Nanobody mutations at the interface with an aminoacyl carrier protein

The nanobody covers a mostly helical surface of an aminoacyl carrier protein from Gammaproteobacteria, where methionine, isoleucine and leucine side chains lie among polar and charged groups. Every structure and binding outcome here comes from computation, and none has been measured.

Target sequence: MEEATRIATRLLGHIRSDLLETDESFGLDSDLFAAGLDSMSIMQIILFIEEEFSVKLPDNMITRATFCTARHIAEAIRENRG

Starting nanobody: QVQLQESGGGLVQAGGSLRLSCAASGSFSSRAFMTWYRQAPGKQREWVATMLSENATIYASSVEGRFTLSRDNAKNTVYLQMNSLKPEDTAVYYCNLLDRSGSYWGQGTQVTVSS

Numbering is sequential along each chain and follows no antibody scheme. Mutations are always in the binder. Each trial is compared with the parent, the best design up to that point, and its mutations are dropped unless stated otherwise.

1. F33Y adds a hydroxyl to a CDR1 ring that rests on target S39, I42 and M43. If tested, it is predicted to come out behind the parent. No reliable pose emerges, possibly because a polar group is costly to bury in this largely nonpolar patch.

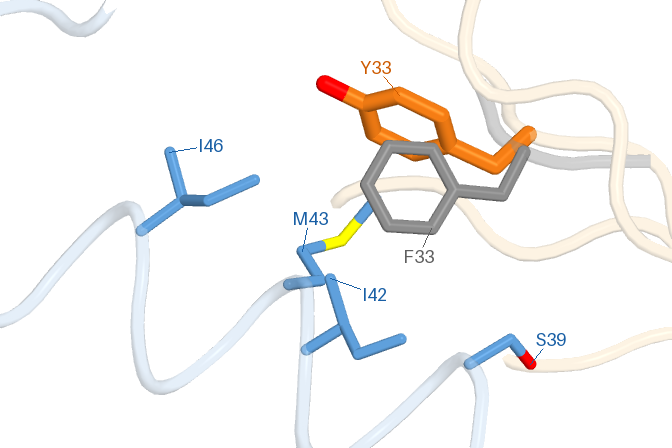
F33Y laid onto the parent's pose near target S39, I42, M43 and I46, with the old side chain gray, the new one orange and target residues blue. Here and below, any dashes link polar atoms that lie close in one sampled model; the text goes by what most predictions agree on, which may be fewer bonds.

2. F33W, A56N, L98V and R100G replace residues that touch, respectively, target S39, I42 and M43; I62; M40 and M43; and L47. The predicted consequence is weakened binding. The complex is too uncertain to interpret. Tryptophan may crowd the patch, but its effect cannot be separated from the others.

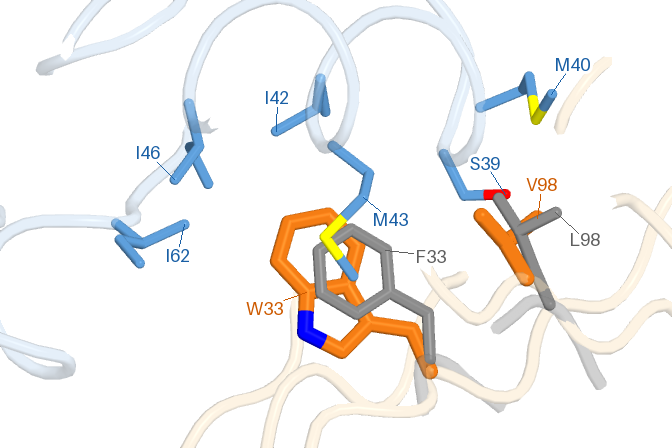
F33W and L98V beside target S39, M40, I42, M43, I46 and I62.

3. F33Q exchanges the ring lying on target S39, I42 and M43 for a flexible amide. In this model, the binder appears worse at binding the target. Again no dependable pose forms. Together with F33Y, this suggests that the site prefers a wholly nonpolar side chain.

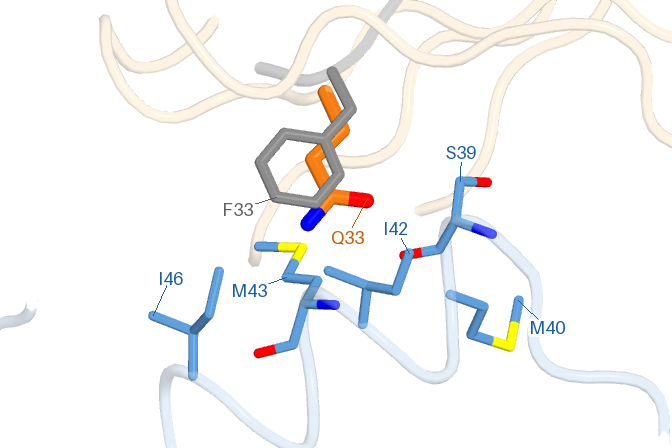
F33Q beside target S39, M40, I42, M43 and I46.

4. F28Y, N55D, L98I and R100G are combined. Binder F28 has no lasting contact, N55 grazes target D59, L98 lies on target M40 and M43, and R100 on target L47. The set seems binding-neutral in the prediction. Binder Y28 stays free, D55 grazes target D59 and N60, I98 rests on target S39 and M40, and G100 brushes target M43. Either each change is tolerated or their effects cancel.

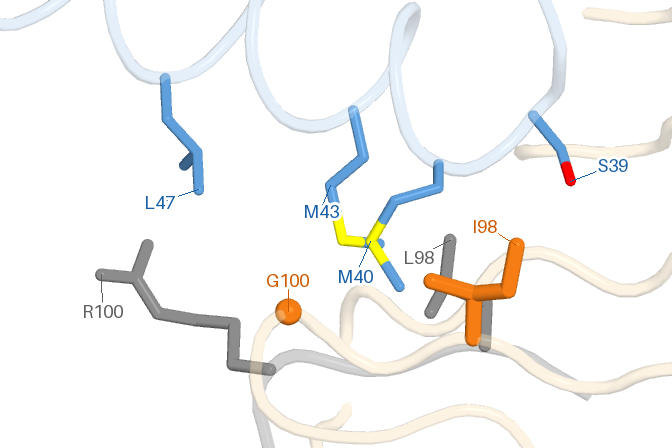
L98I and R100G beside target S39, M40, M43 and L47.

5. N96F puts a ring in place of a CDR3 amide that only brushes target S39. It is expected to come out level with the parent. The pose shifts, and the ring settles on target M40. Binder F33 leaves target S39 and I42 for L47, binder T50 reaches target M43, and binder Y37 loses its hydrogen bond to target S39. Gains and losses apparently balance.

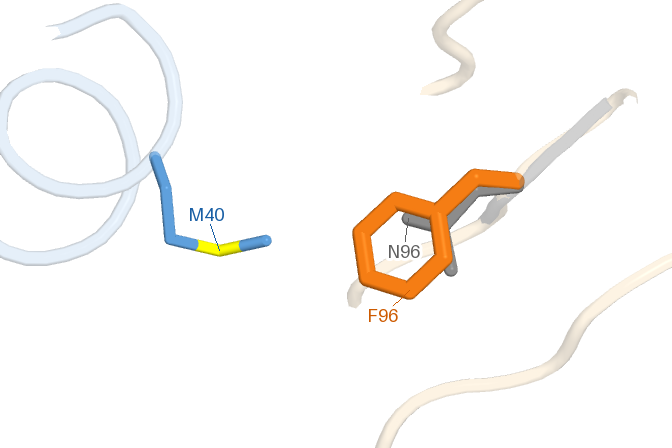
N96F near target M40, with the old binder laid onto the new pose.

6. L98V shortens the CDR3 side chain lying on target M40 and M43. The computed consequence is strengthened binding, and the variant becomes the parent. Valine keeps both methionines, while binder R31 gains contact with target M43 and binder N96 hydrogen-bonds to target S39. The smaller side chain may let its neighbours approach more closely.

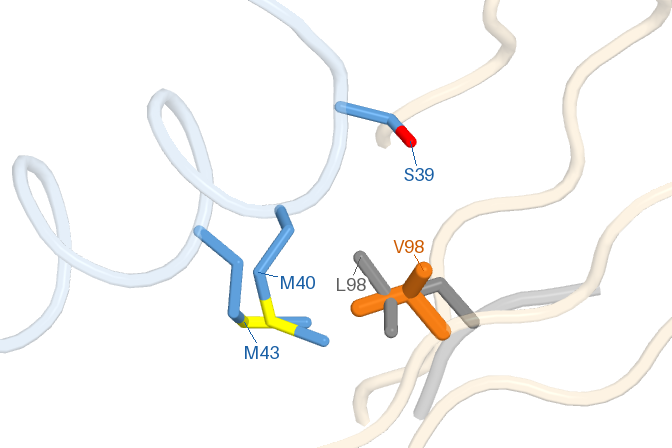
L98V beside target S39, M40 and M43.

7. N96K replaces the amide now hydrogen-bonded to target S39. In this model, it leaves the binder far worse at binding, with no credible pose. Since phenylalanine was tolerated on the earlier parent, a partly buried charge is a likelier cause than bulk alone.

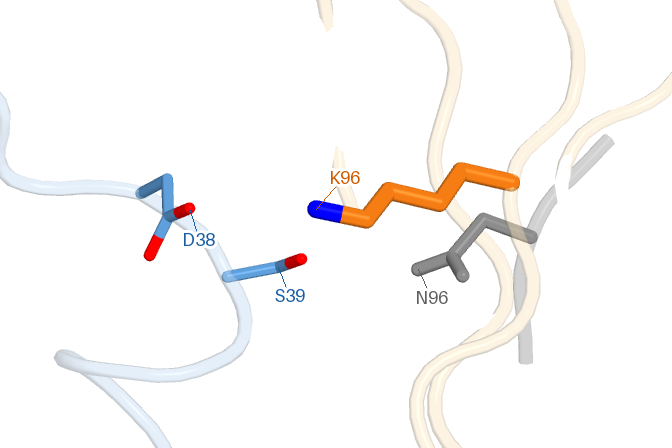
N96K beside target D38 and S39.

8. F33L, N55Y, I58Y and V98M come together. Binder F33 covers target I42, M43 and I46; N55 touches target D59; I58 meets target F33, T63 and R64; and V98 lies on target M40 and M43. The combination is predicted to hurt binding severely. No pose can be trusted, and with both residues on target M43 and part of CDR2 altered at once, the cause stays open.

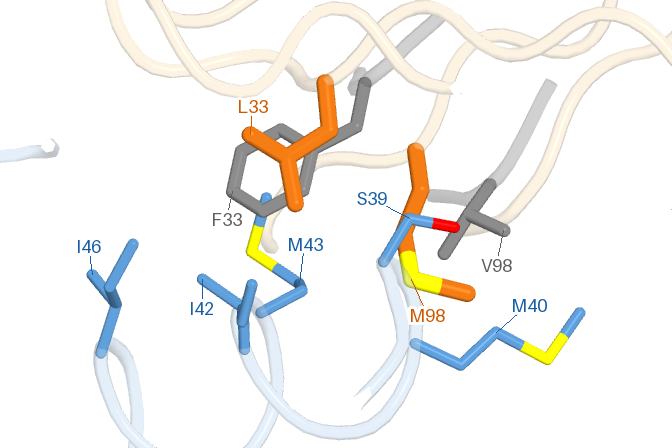
F33L and V98M beside target S39, M40, I42, M43 and I46.

9. Y59D changes a CDR2 residue whose backbone hydrogen-bonds to target R64. Its binding is predicted to match the parent's. The bond persists, probably because it does not depend on the side chain.

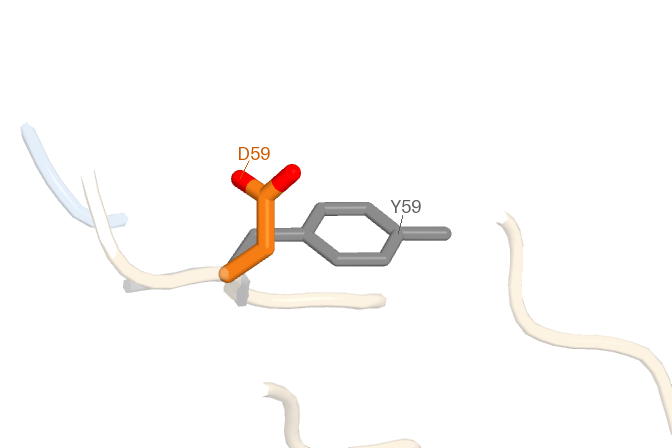
Y59D, with no target residue near enough to be drawn.

10. L52V trims a CDR2 side chain resting on target I62. The modelled result is stronger binding, and the mutation is carried forward. Valine still meets I62, while binder R31 leaves target M43 and binder I58 leaves target F33. These contact changes do not explain the gain.

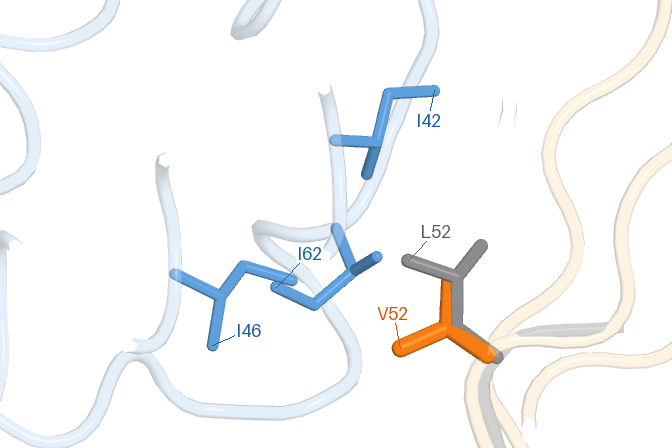
L52V beside target I42, I46 and I62.

11. R31K, F33Y, S53G and S103K are combined. Binder R31 forms a salt bridge with target E50, F33 covers target I42, M43 and I46, S53 hydrogen-bonds to target D59, and S103 grazes target M40. In this model, the variant binds far less well and has no reliable pose. F33Y, already unfavorable alone, plausibly contributes, though the others may too.

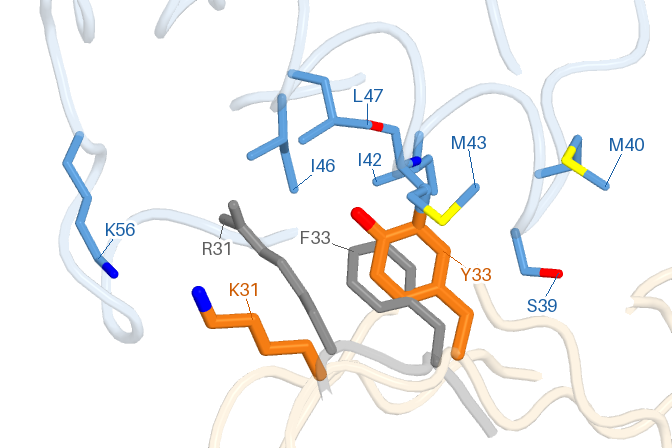
F33Y and R31K beside target S39, M40, I42, M43, I46, L47 and K56.

12. A56T enlarges a small CDR2 residue touching target D59 and I62. The prediction is that it hurts binding. Threonine keeps D59 but loses I62, binder N55 also leaves target D59, and binder R31 regains target M43. The new hydroxyl forms no hydrogen bond with the target here, which may leave the losses uncompensated.

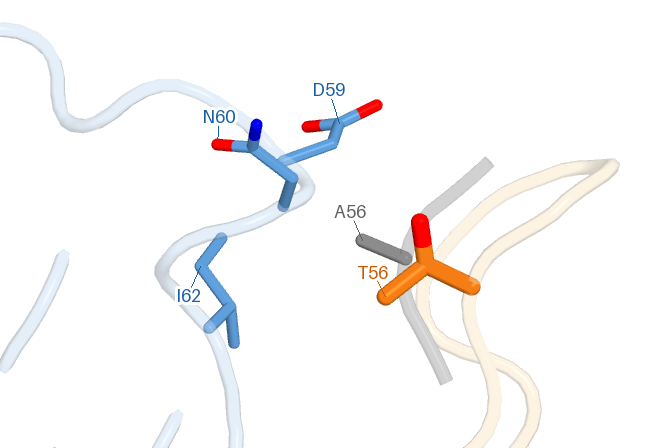
A56T beside target D59, N60 and I62.

13. R100G removes the CDR3 side chain lying on target L47. If tested, it is expected to finish level with the parent. Glycine only skims target M43, and binder I58 regains target F33. The arginine's contact seems dispensable.

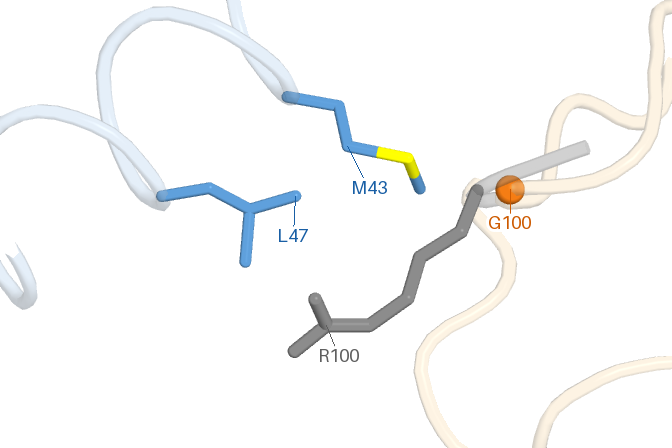
R100G beside target M43 and L47.

14. A56T, R100G, G102V and S103Q are combined. Binder A56 touches target D59 and I62, R100 lies on target L47, and G102 and S103 graze target M40. The predicted consequence is greatly strengthened binding, and all four mutations pass into the parent. Binder T56 now hydrogen-bonds to the backbone of target D59, and the G100 backbone to target Q44. Binder Q103 packs against target M40, which V102 only brushes. Elsewhere, binder F33 regains target S39, T35 hydrogen-bonds to that serine, W47 reaches target I42, and N55 leaves target D59. Neither A56T nor R100G helped alone, so the gain presumably needs the changes at 102 or 103, or cooperation within the set.

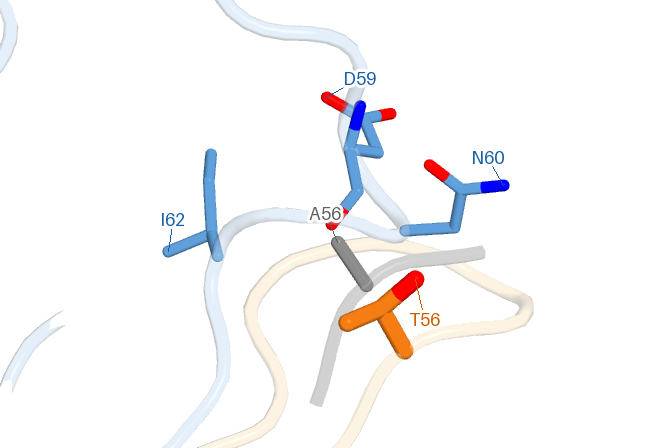
A56T beside target D59, N60 and I62.

15. Q103L swaps the amide lying on target M40 for a branched hydrocarbon. In this model, the binder appears far worse at binding. Leucine still meets M40, and binder V98 gains target S39, so the contacts do not account for the drop. Glutamine's polar tip or unbranched shape may matter.

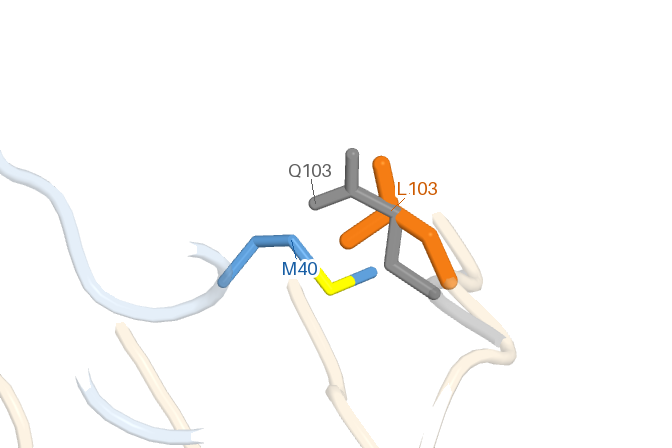
Q103L beside target M40.

16. V52I, I58L, N96A and V102Q come together. Binder V52 touches target I62, I58 touches target I62 and T63, and N96 and V102 graze target S39 and M40, respectively. The set is predicted to hurt binding badly. Binder I52 keeps target I62, L58 trades it for R64, A96 loses contact, and Q102 still grazes target M40. Binder Y37 and T56 lose their hydrogen bonds to the target backbone, and W47 leaves target I42. New contacts from binder Y37 to target D38 and binder T50 to target S39 apparently do not compensate. No single mutation can be blamed.

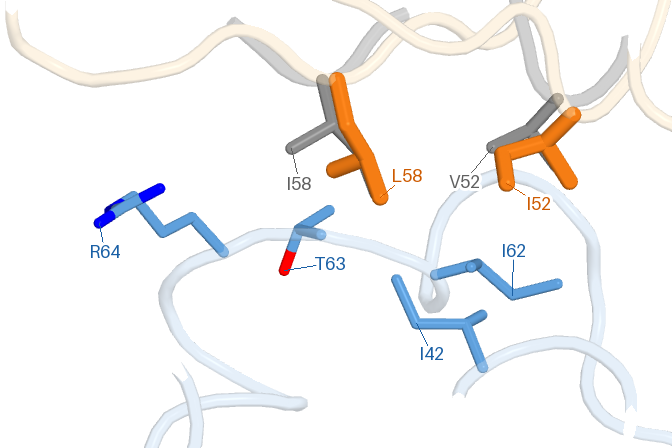
I58L and V52I beside target I42, I62, T63 and R64.

17. T35S, T56W, Y59V and N96Q are combined. Binder T35 hydrogen-bonds to target S39 and T56 to the target D59 backbone, while Y59 and N96 brush target R64 and S39, respectively. The variant is expected to fall far behind the parent. The pose shifts, with binder W56 spread across target F33, I42, I62, T63, R64 and F67. Binder S35 and V59 make no steady contact, and Q96 skims target M40. Binder R31 switches its salt bridge from target E50 to D59, and binder F33 and Y37 lose contacts with target S39. Broad tryptophan packing seemingly cannot replace the displaced interactions, though all four mutations may contribute.

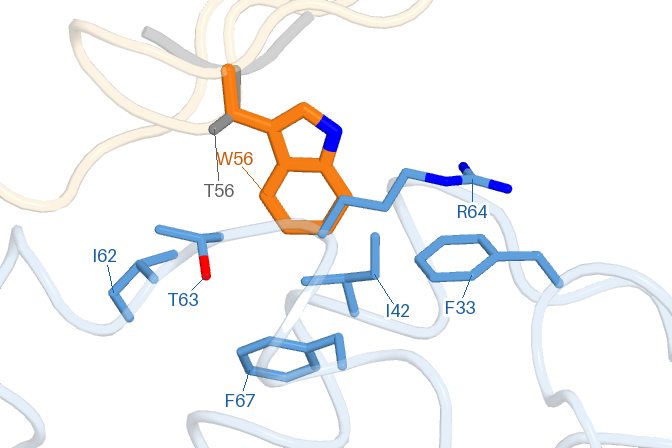
T56W among target F33, I42, I62, T63, R64 and F67, with the old binder laid onto the new pose.

18. E54P alters a CDR2 residue with no persistent target contact. The computed consequence is preserved binding. Proline also stays clear of the target, and the loop appears to accept its rigidity.

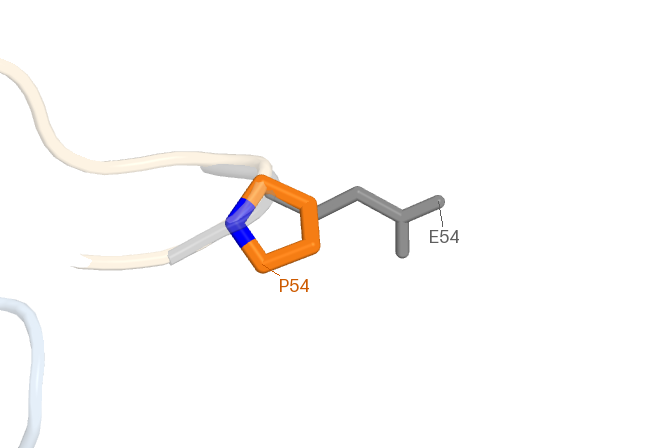
E54P, with no target residue close enough to be drawn.

19. R31F, S53G, I58R and V98L replace residues that engage, respectively, target E50; D59; I62 and T63; and M40 and M43. In this model, binding is far poorer and no convincing pose forms. The set removes a salt bridge, puts a positive charge near target R64 and reverses L98V, any of which could contribute.

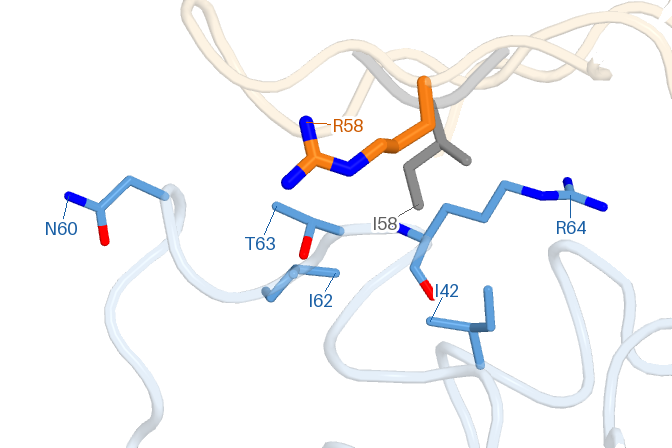
I58R laid onto the parent's pose near target I42, N60, I62, T63 and R64.

The best design is that of trial 14, carrying L52V, A56T, L98V, R100G, G102V and S103Q. It is predicted to bind far better than the start, with a confidently modelled interface.

Final nanobody: QVQLQESGGGLVQAGGSLRLSCAASGSFSSRAFMTWYRQAPGKQREWVATMVSENTTIYASSVEGRFTLSRDNAKNTVYLQMNSLKPEDTAVYYCNLVDGSVQYWGQGTQVTVSS

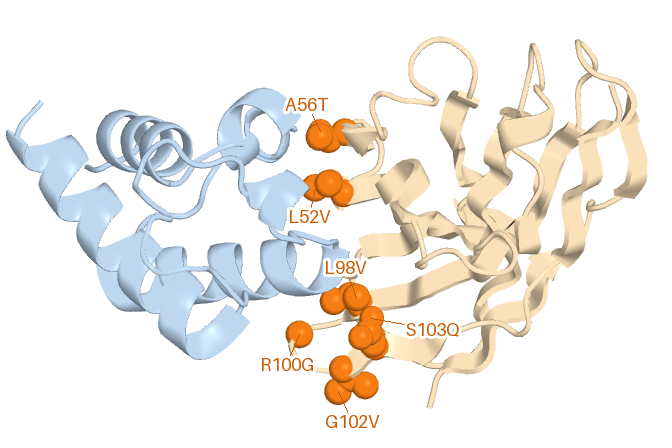
The final complex, with the target pale blue, the binder pale orange and side chains that differ from the start as orange spheres.

For this target, the predictions favor compact nonpolar packing bordered by hydrogen bonds. Binder position 33 suits phenylalanine over target I42, M43 and I46. Valine is preferred to leucine both at 98, on target M40 and M43, and at 52, on target I62. Binder 103 favors glutamine against target M40. The best model also retains binder W47 on target F33, D38 and I42, and binder I58 on target I62 and T63.

Its polar anchors, none tested alone in that design, join binder R31 to target E50, T35 and Y37 to target S39, T56 to the target D59 backbone, and the G100 backbone to target Q44. Threonine at 56 is favored only alongside the CDR3 mutations, while the side chains at 54 and 59 appear more forgiving. The predictions argue against polar groups at binder 33, lysine at 96, leucine at 103, and sets of mutations that add bulky contacts at the expense of these anchors.